Nanobody mutations against an Oncorhynchus death domain-containing protein

The starting design is a 114-residue nanobody set against a largely helical face of a death domain-containing protein from Oncorhynchus. The target sequence may represent just one domain of that protein.

Target: MDSSMYLYDVPPVLMEKFCKIIDSGDDSLGWRGLAARIVPSWTEVRRAERLEAIGKSPTRELIWSWAQQNKTVGDLVKVLEDMAHGRLLVMS

Starting nanobody: QVQLVESGGGLVQAGGSLRLSCAASGSIFLPLVMGWYRQAPGKQRELVAAINVLGVIEYADSVKGRFTLSRDNAKNTVYLQMNSLKPEDTAVYYCNVEDVEDYWGQGTQVTVSS

Here is the predicted structure of the unmutated complex.
């Protein structure tokens, strides 16, 4: 993977596939786990909840907002690894 | 261009172990799924084990408890530890990476003799 690539440069078809995976995940391994690590406020979480309620991707909203801070694929992978570790530690 | 380099196949006696490796190189952006499929002569290619971007692993029922999939994100590499091998595990094993496109390795032969 090119960990230095900005998230806004990731091919749209790949980003759509990624969002579907996260949107289908359970709580801490889904968009809420992502939100807990990348957004600073409950206002953003509530907006994501409203999008989910109308059948839109909360993950896409979260990632797009985060990408505007010049976040990279490497930044995303670190968050995803942390989500996976947190789930394993909590559940075991 | 993306290259998948598979290694670790070979001939082994029933009850033995093998460790397959697959290293992905080239234009990989964000591997959403990495894993292994296998195909025995005259049969359809079937999933053996796959890990997604969240670390969730799916195994075929026939290999659960015997095979262990692991991943090294820094190396874009996925490993399949195959223990308690059976003649039924004999097949060509293919590495698969889902990124922008669905990439496949050349296949590595695993042969389990009784």
């Amino acid at each position: 993977m090119d960990s230095s690539m900005y998230l806004y440069d990731v091919p749209p078809v790949l980003m759509e596939k990624f969002c579907k995976i996260i949107d289908s995940g359970d709580d801490s391994l889904g968009w809420r786990g992502l939100a807990a690590r990348i957004v600073p406020s409950w206002t953003e979480v509530r907006r994501a909840e409203r999008l989910e309620a109308i059948g839109k991707s909360p993950t896409r909203e979260l990632i797009w907002s985060w990408a505007q801070q010049n976040k990279t694929v490497g930044d995303l992978v670190k968050v995803l690894e942390d989500m996976a570790h947190g789930r394993l530690l909590v559940m075991s | 261009q993306v290259q998948l380099v598979e290694s670790g196949g070979g001939l082994v006696q029933a009850g033995g172990s093998l460790r397959l490796s697959c290293a992905a190189s080239g234009s990989i952006f964000l591997p959403l799924v990495m894993g292994w499929y296998r195909q025995a002569p005259g049969k359809q290619r079937e999933l053996v084990a796959a890990i997604n971007v969240l670390g969730v692993i799916e195994y075929a029922d026939s290999v659960k408890g015997r095979f262990t999939l692991s991943r090294d994100n820094a190396k874009n590499t996925v490993y399949l530890q195959m223990n308690s091998l059976k003649p039924e595990d004999t097949a060509v094993y293919y590495c698969n990476v889902e990124d922008v496109e669905d990439y496949w390795g050349q296949g590595t032969q695993v042969t389990v003799s009784s």

Nothing here is measured: both the structures and the changes in binding come from a computational model. Numbering runs sequentially along each chain and follows no antibody scheme.

The interface is mostly hydrophobic. In the nanobody's CDR1, Phe29 lies against target Met5, Pro11 and Leu14, Leu30 against Phe18, and Leu32 against Leu14, Lys17, Phe18 and Ile21. From CDR2, Val53 meets target Phe18 and Ile21, while Leu54 reaches Ile21, Ile22 and Leu29. Val100 of CDR3 covers target Pro11 and Leu14. Nanobody Ile28 forms backbone hydrogen bonds with target Met1 and Asp2, and framework residues Asn73 and Asn76 hydrogen-bond to Glu81 and the Met1 backbone, respectively.

Each variant is compared with the parent sequence, the best design up to that point. Mutations are always in the nanobody.

Variant 1. Isoleucine in place of Leu30, in CDR1, makes the nanobody less likely to bind, by the model. The leucine rests on target Phe18, whereas the variant has no dependable docking to inspect. The two side chains are equally large, so isoleucine's branching nearer the backbone may be the difficulty.

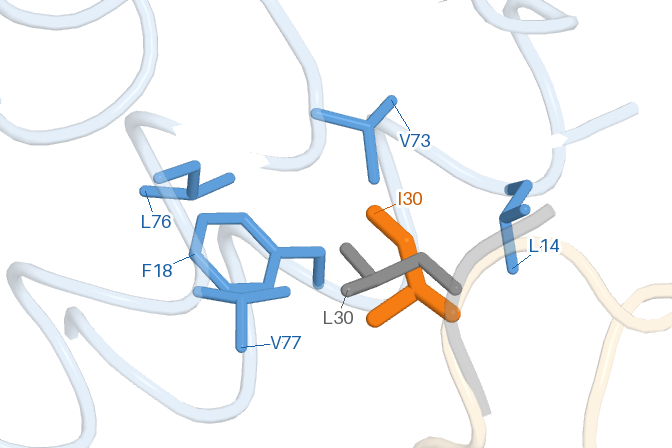
Isoleucine in place of Leu30 near target Leu14, Phe18 and Val73, with the old side chain gray, the new one orange and target residues blue. The close-ups each come from a single predicted structure, whose polar contacts are dashed; the text follows the consensus of the predictions, so the two can differ.

Variant 2. With phenylalanine in place of Leu32, also in CDR1, the model finds binding far less likely. Leucine nestles among target Leu14, Lys17, Phe18 and Ile21, and with the ring present the complex becomes uncertain. I infer that this site needs a particular shape as well as hydrophobicity.

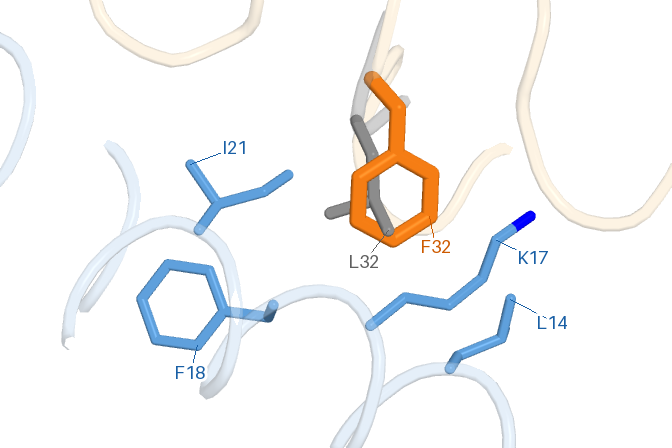
Phenylalanine in place of Leu32, with target Leu14, Lys17, Phe18 and Ile21.

Variant 3. Proline in place of Val100, in CDR3, is far less likely to bind, according to the model. Valine covers target Pro11 and Leu14, but the proline variant cannot be placed reliably. Proline restricts the backbone and removes its amide hydrogen, either of which could disturb the loop.

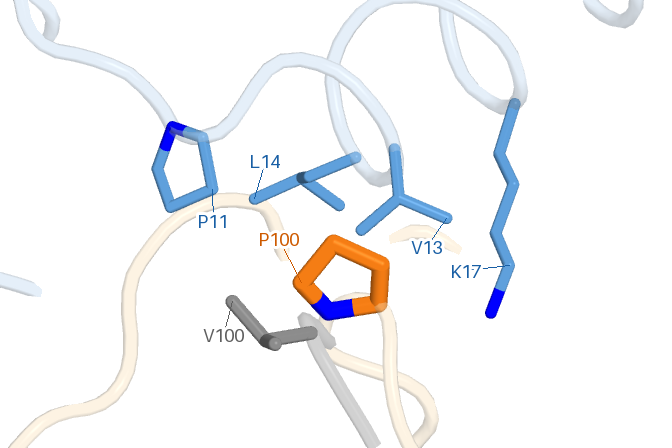
Proline in place of Val100, overlaid on the parent's pose beside target Pro11, Leu14 and Lys17.

Variant 4. Phenylalanine in place of Val100 lowers the modelled likelihood of binding. No trustworthy arrangement emerges to replace valine's contact with target Pro11 and Leu14. The ring is nonpolar enough for that patch but is probably too bulky.

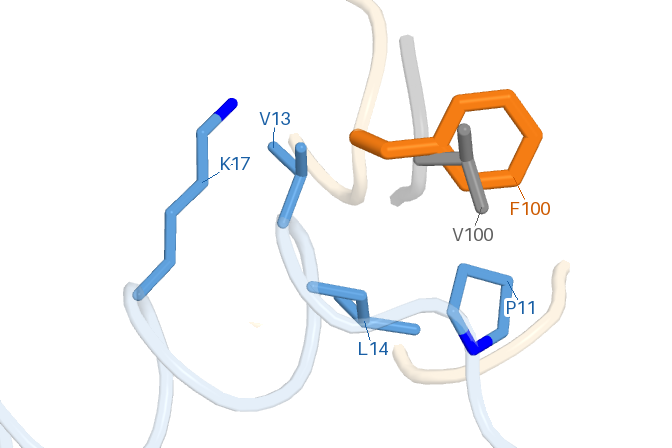
Phenylalanine in place of Val100, with target Pro11, Val13, Leu14 and Lys17.

Variant 5. Given aspartate in place of Leu32, the nanobody is far less likely to bind, by the model. Its position on the target is left unresolved. Target Lys17 might seem a partner for an acid, but the leucine's other neighbors are Leu14, Phe18 and Ile21, and burying a charge among them should be costly.

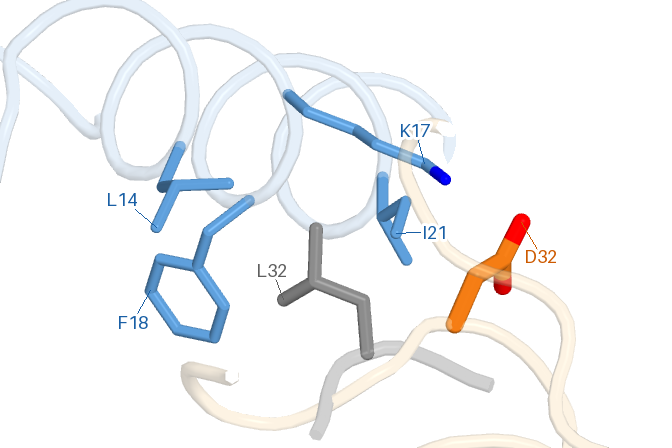
Aspartate in place of Leu32, with target Leu14, Lys17, Phe18 and Ile21.

Variant 6. Valine in place of Leu54, in CDR2, is more likely to bind, by the model, and becomes the parent sequence. Of leucine's target partners, Ile21, Ile22 and Leu29, valine keeps firm contact only with Leu29, and nanobody Val53 lets go of Ile21. Meanwhile, Asp99 and Val100 in CDR3 gain backbone hydrogen bonds to target Lys17. The shorter side chain may let the whole nanobody settle differently, trading local packing for bonds elsewhere.

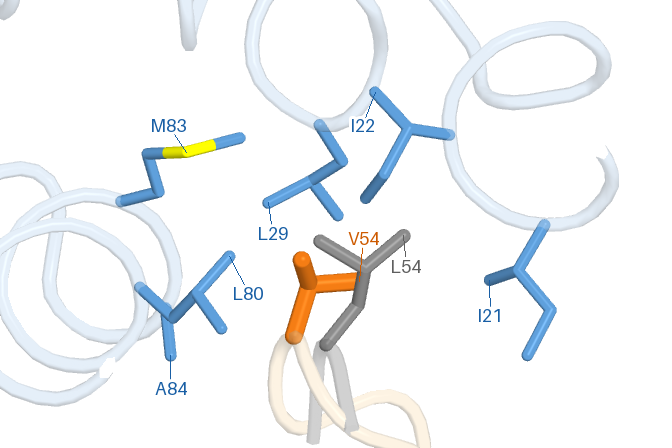
Valine in place of Leu54, with target Ile21, Ile22, Leu29 and Leu80.

Variant 7. Tyrosine in place of Phe29, in CDR1, raises the predicted likelihood of binding, and this mutation is carried forward alongside Val54. The ring lies on the same target residues as before: Met5, Pro11 and Leu14. Nanobody Asn73 picks up contact with target Val77, while Asp99 loses its bond to Lys17. The site evidently tolerates a hydroxyl, though these contacts offer no clear reason for the gain.

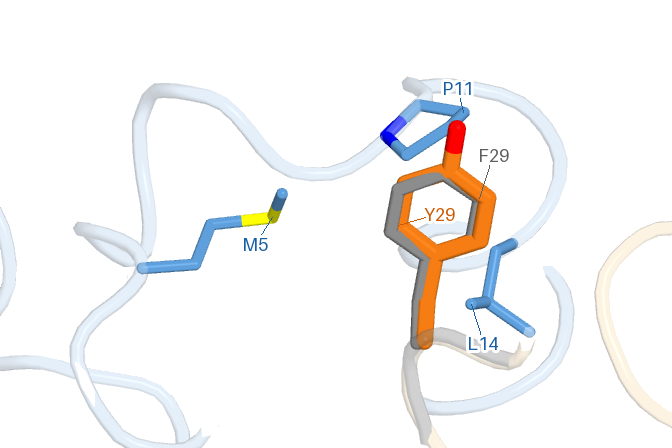
Tyrosine in place of Phe29, with target Met5, Pro11 and Leu14.

Variant 8. Isoleucine in place of Val53, in CDR2, leaves binding about as likely as before, by the model, so the parent stands. In the parent, valine again touches both target Phe18 and Ile21; isoleucine keeps Phe18 and exchanges Ile21 for Leu80. Nanobody Val54 also reaches target Leu80, and Leu30 reaches Leu14. There appears to be room for one more carbon, but the added contacts bring no clear benefit.

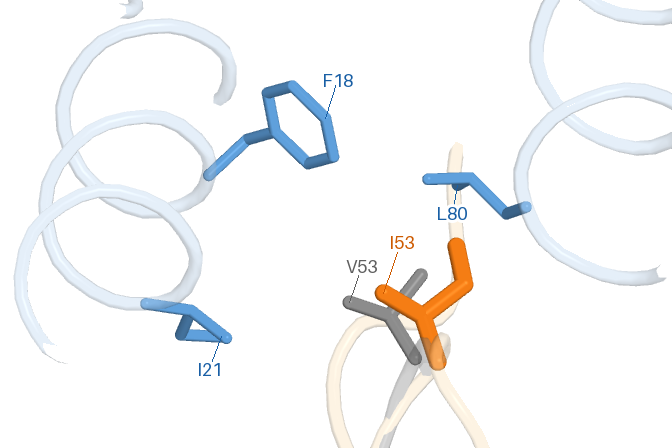
Isoleucine in place of Val53, with target Phe18, Ile21 and Leu80.

Variant 9. The model judges methionine in place of Val53 less likely to bind. Yet methionine retains target Phe18 and Ile21 and adds Leu80, while nanobody Val54 gains Met83. The contacts alone do not explain the loss, although immobilizing a long, flexible side chain may cost more than the extra packing returns.

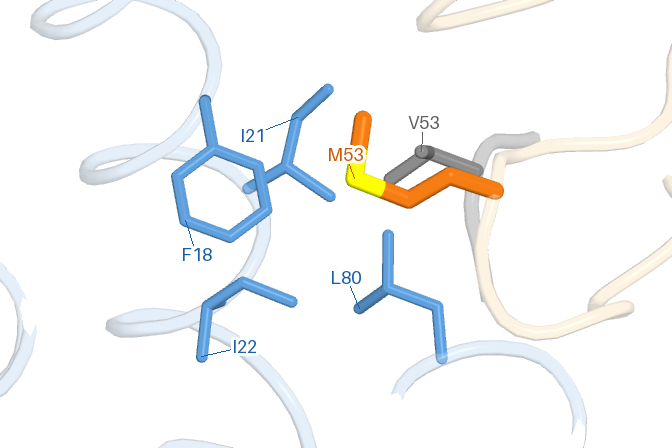
Methionine in place of Val53, with target Phe18, Ile21, Ile22 and Leu80.

Variant 10. Asparagine in place of Tyr29, serine in place of Leu30 and alanine in place of Val54 together make binding far less likely in the model. In the parent, Tyr29 covers target Met5, Pro11 and Leu14, Leu30 meets Phe18, and Val54 only grazes the area around Leu29. The variant finds no convincing seat. All three mutations remove hydrophobic surface, a plausible cause, but their effects cannot be separated.

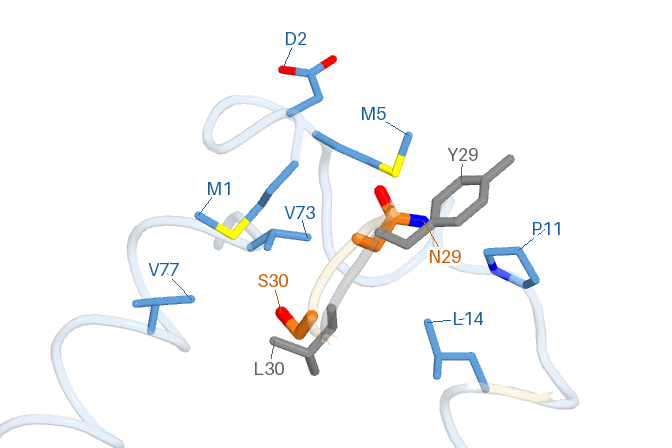
Asparagine in place of Tyr29 and serine in place of Leu30, overlaid on the parent's pose near target Met5, Pro11 and Leu14.

Variant 11. With glutamine in place of Val100, the nanobody is less likely to bind, by the model. Like the valine, glutamine touches target Pro11 and keeps the backbone hydrogen bond to Lys17, so no lost contact accounts for the decline. Perhaps a flexible, polar side chain suits this nonpolar spot less well than a compact hydrocarbon.

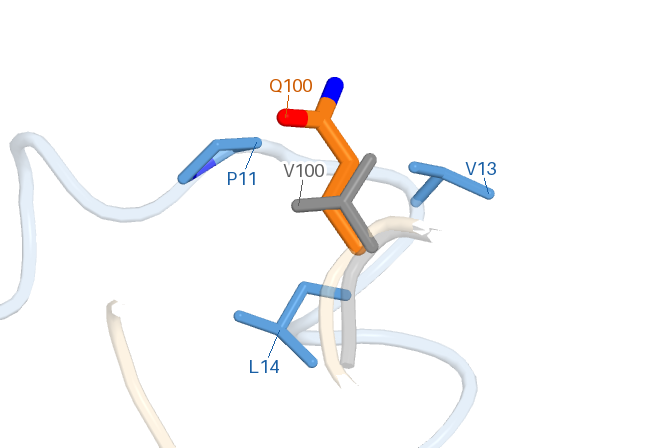
Glutamine in place of Val100, with target Pro11, Val13 and Leu14.

Variant 12. Arginine in place of Val53 sharply reduces the computed likelihood of binding. Valine's packing against target Phe18 and Ile21 gives way to an uncertain complex. Arginine is long, like methionine, and also brings a charge into hydrophobic surroundings, which probably explains its heavier penalty.

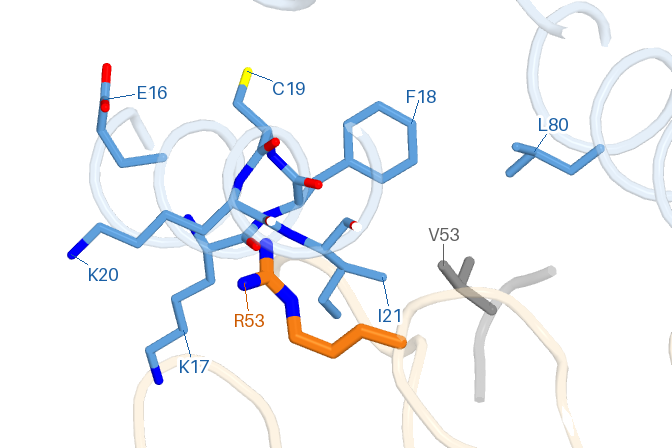
Arginine in place of Val53, overlaid on the parent's pose among target Lys17, Phe18, Ile21 and Leu80.

Variant 13. Aspartate in place of Val100 is far less likely to bind, the model predicts. Valine touches target Pro11 and bonds through its backbone to Lys17, whereas the variant has no well-defined docking. The nearby lysine apparently cannot compensate for putting a carboxylate against nonpolar surface.

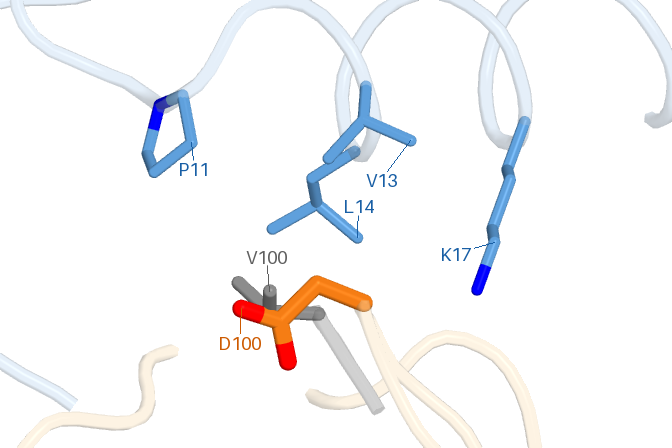
Aspartate in place of Val100, overlaid on the parent's pose beside target Pro11, Leu14 and Lys17.

Variant 14. Combining serine in place of Tyr29, isoleucine in place of Leu30 and isoleucine in place of Val53 leaves the nanobody far less likely to bind, by the model. Serine abandons target Met5, Pro11 and Leu14 and merely brushes Met1 and Val73. Ile30 shifts from target Phe18 to Met1, Leu14 and Val73, and Ile53 trades Ile21 for Leu80. Nanobody Val100 loses target Pro11, and Asn73 loses Val77. I suspect the vacated tyrosine site, but Ile30 was unfavorable on its own earlier and may share the blame.

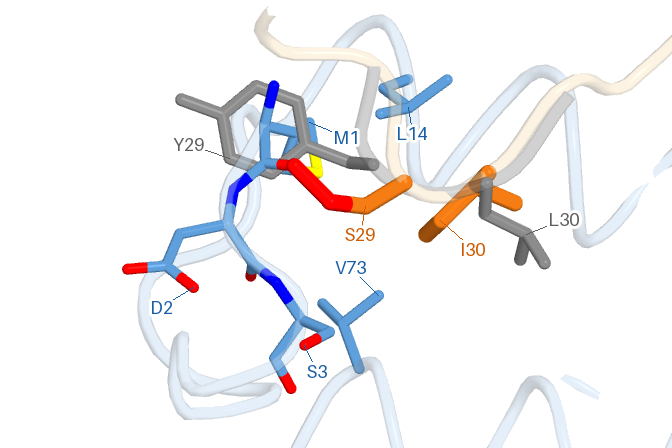
Serine in place of Tyr29 and isoleucine in place of Leu30, with the parent overlaid on the variant's pose near target Met1, Leu14 and Val73.

Variant 15. With arginine in place of Leu32, phenylalanine in place of Val54 and glutamine in place of Asp99, the model rates binding far less likely. It cannot settle on a complex. The parent's Val54 and Asp99 touch the target only lightly, while Leu32 is tucked among target Leu14, Lys17, Phe18 and Ile21. That makes arginine the natural suspect, though the ring at 54 or the CDR3 mutation could contribute.

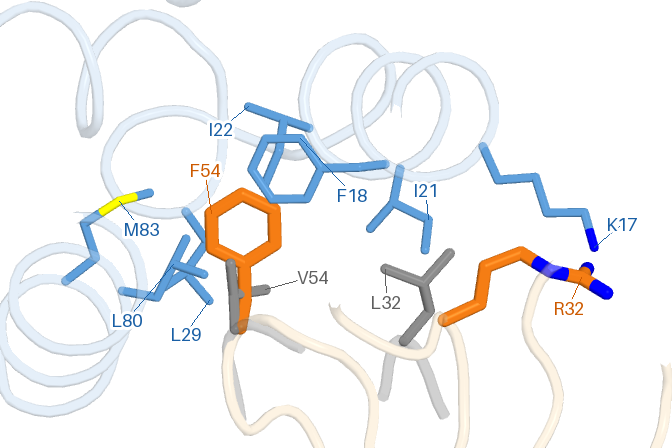
Phenylalanine in place of Val54 and arginine in place of Leu32, overlaid on the parent's pose near target Lys17, Phe18, Ile21 and Leu29.

Variant 16. Isoleucine in place of Tyr29, isoleucine in place of Val33 and asparagine in place of Asp102 together make binding more likely, by the model, and all three enter the parent sequence. Ile29 keeps target Met5, Pro11 and Leu14 and adds a backbone-to-backbone hydrogen bond with Asp2. Nanobody Leu30 moves from target Phe18 to Val73, and Asn73 loses Val77. In CDR3, Glu98 now lies against target Lys17, and Asp99 regains its backbone bond to it. Positions 33 and 102 have no consistent target contact before or after, but they could influence loop shape or charge, so Ile29 cannot take sole credit.

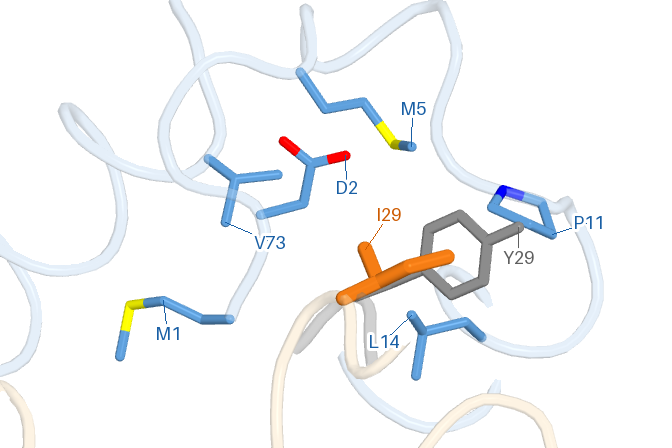
Isoleucine in place of Tyr29, with target Asp2, Met5, Pro11 and Leu14.

Variant 17. Aspartate in place of Asn52, in CDR2, leaves the predicted likelihood of binding essentially unchanged, and the parent is retained. Both side chains only skim target Ile21. The charge is probably tolerated because this position is barely engaged.

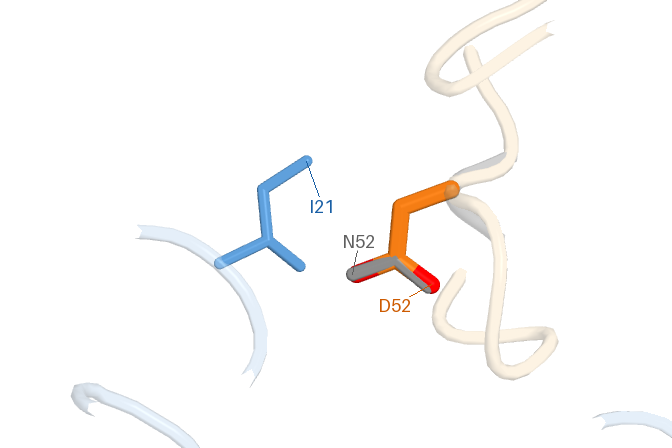
Aspartate in place of Asn52, with target Ile21.

The best design overall is variant 16, which differs from the start by Ile29, Ile33, Val54 and Asn102. By the model, it is far more likely to bind than the starting nanobody, and its interface is predicted with confidence.

Final nanobody: QVQLVESGGGLVQAGGSLRLSCAASGSIILPLIMGWYRQAPGKQRELVAAINVVGVIEYADSVKGRFTLSRDNAKNTVYLQMNSLKPEDTAVYYCNVEDVENYWGQGTQVTVSS

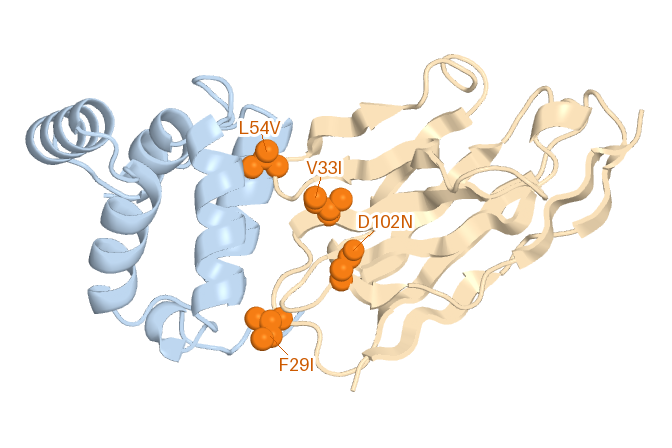
The final complex, with the target pale blue, the nanobody pale orange and the side chains that differ from the start as orange spheres.

On this target, the predictions favor well-fitted hydrophobic side chains along the face bearing Leu14, Phe18 and Ile21. Leucine at nanobody position 32 sits at the center, and neither a ring nor an acid substitutes for it. Position 29 needs enough nonpolar surface to cover target Met5, Pro11 and Leu14; phenylalanine, tyrosine and isoleucine all do so. Leucine is preferred to isoleucine at 30. Position 53 takes valine or isoleucine against target Phe18, valine is preferred to leucine at 54 beside target Leu29, and valine outdoes every alternative tried at 100, over target Pro11 and Leu14.

Polar contacts frame this core in the final model. The nanobody backbone at 28 and 29 bonds to target Asp2, Asn76 to the Met1 backbone, and Asn73 to Glu81. CDR3 holds target Lys17 through a salt bridge from Glu98 and backbone hydrogen bonds at 99 and 100.

The predictions argue against charges at 32, 53 and 100, rings at 32 and 100, methionine at 53, and glutamine or proline at 100. Small polar residues at 29 also look unfavorable, though they appear only in combinations. Here the model favors a compact fit over simply reaching more of the target.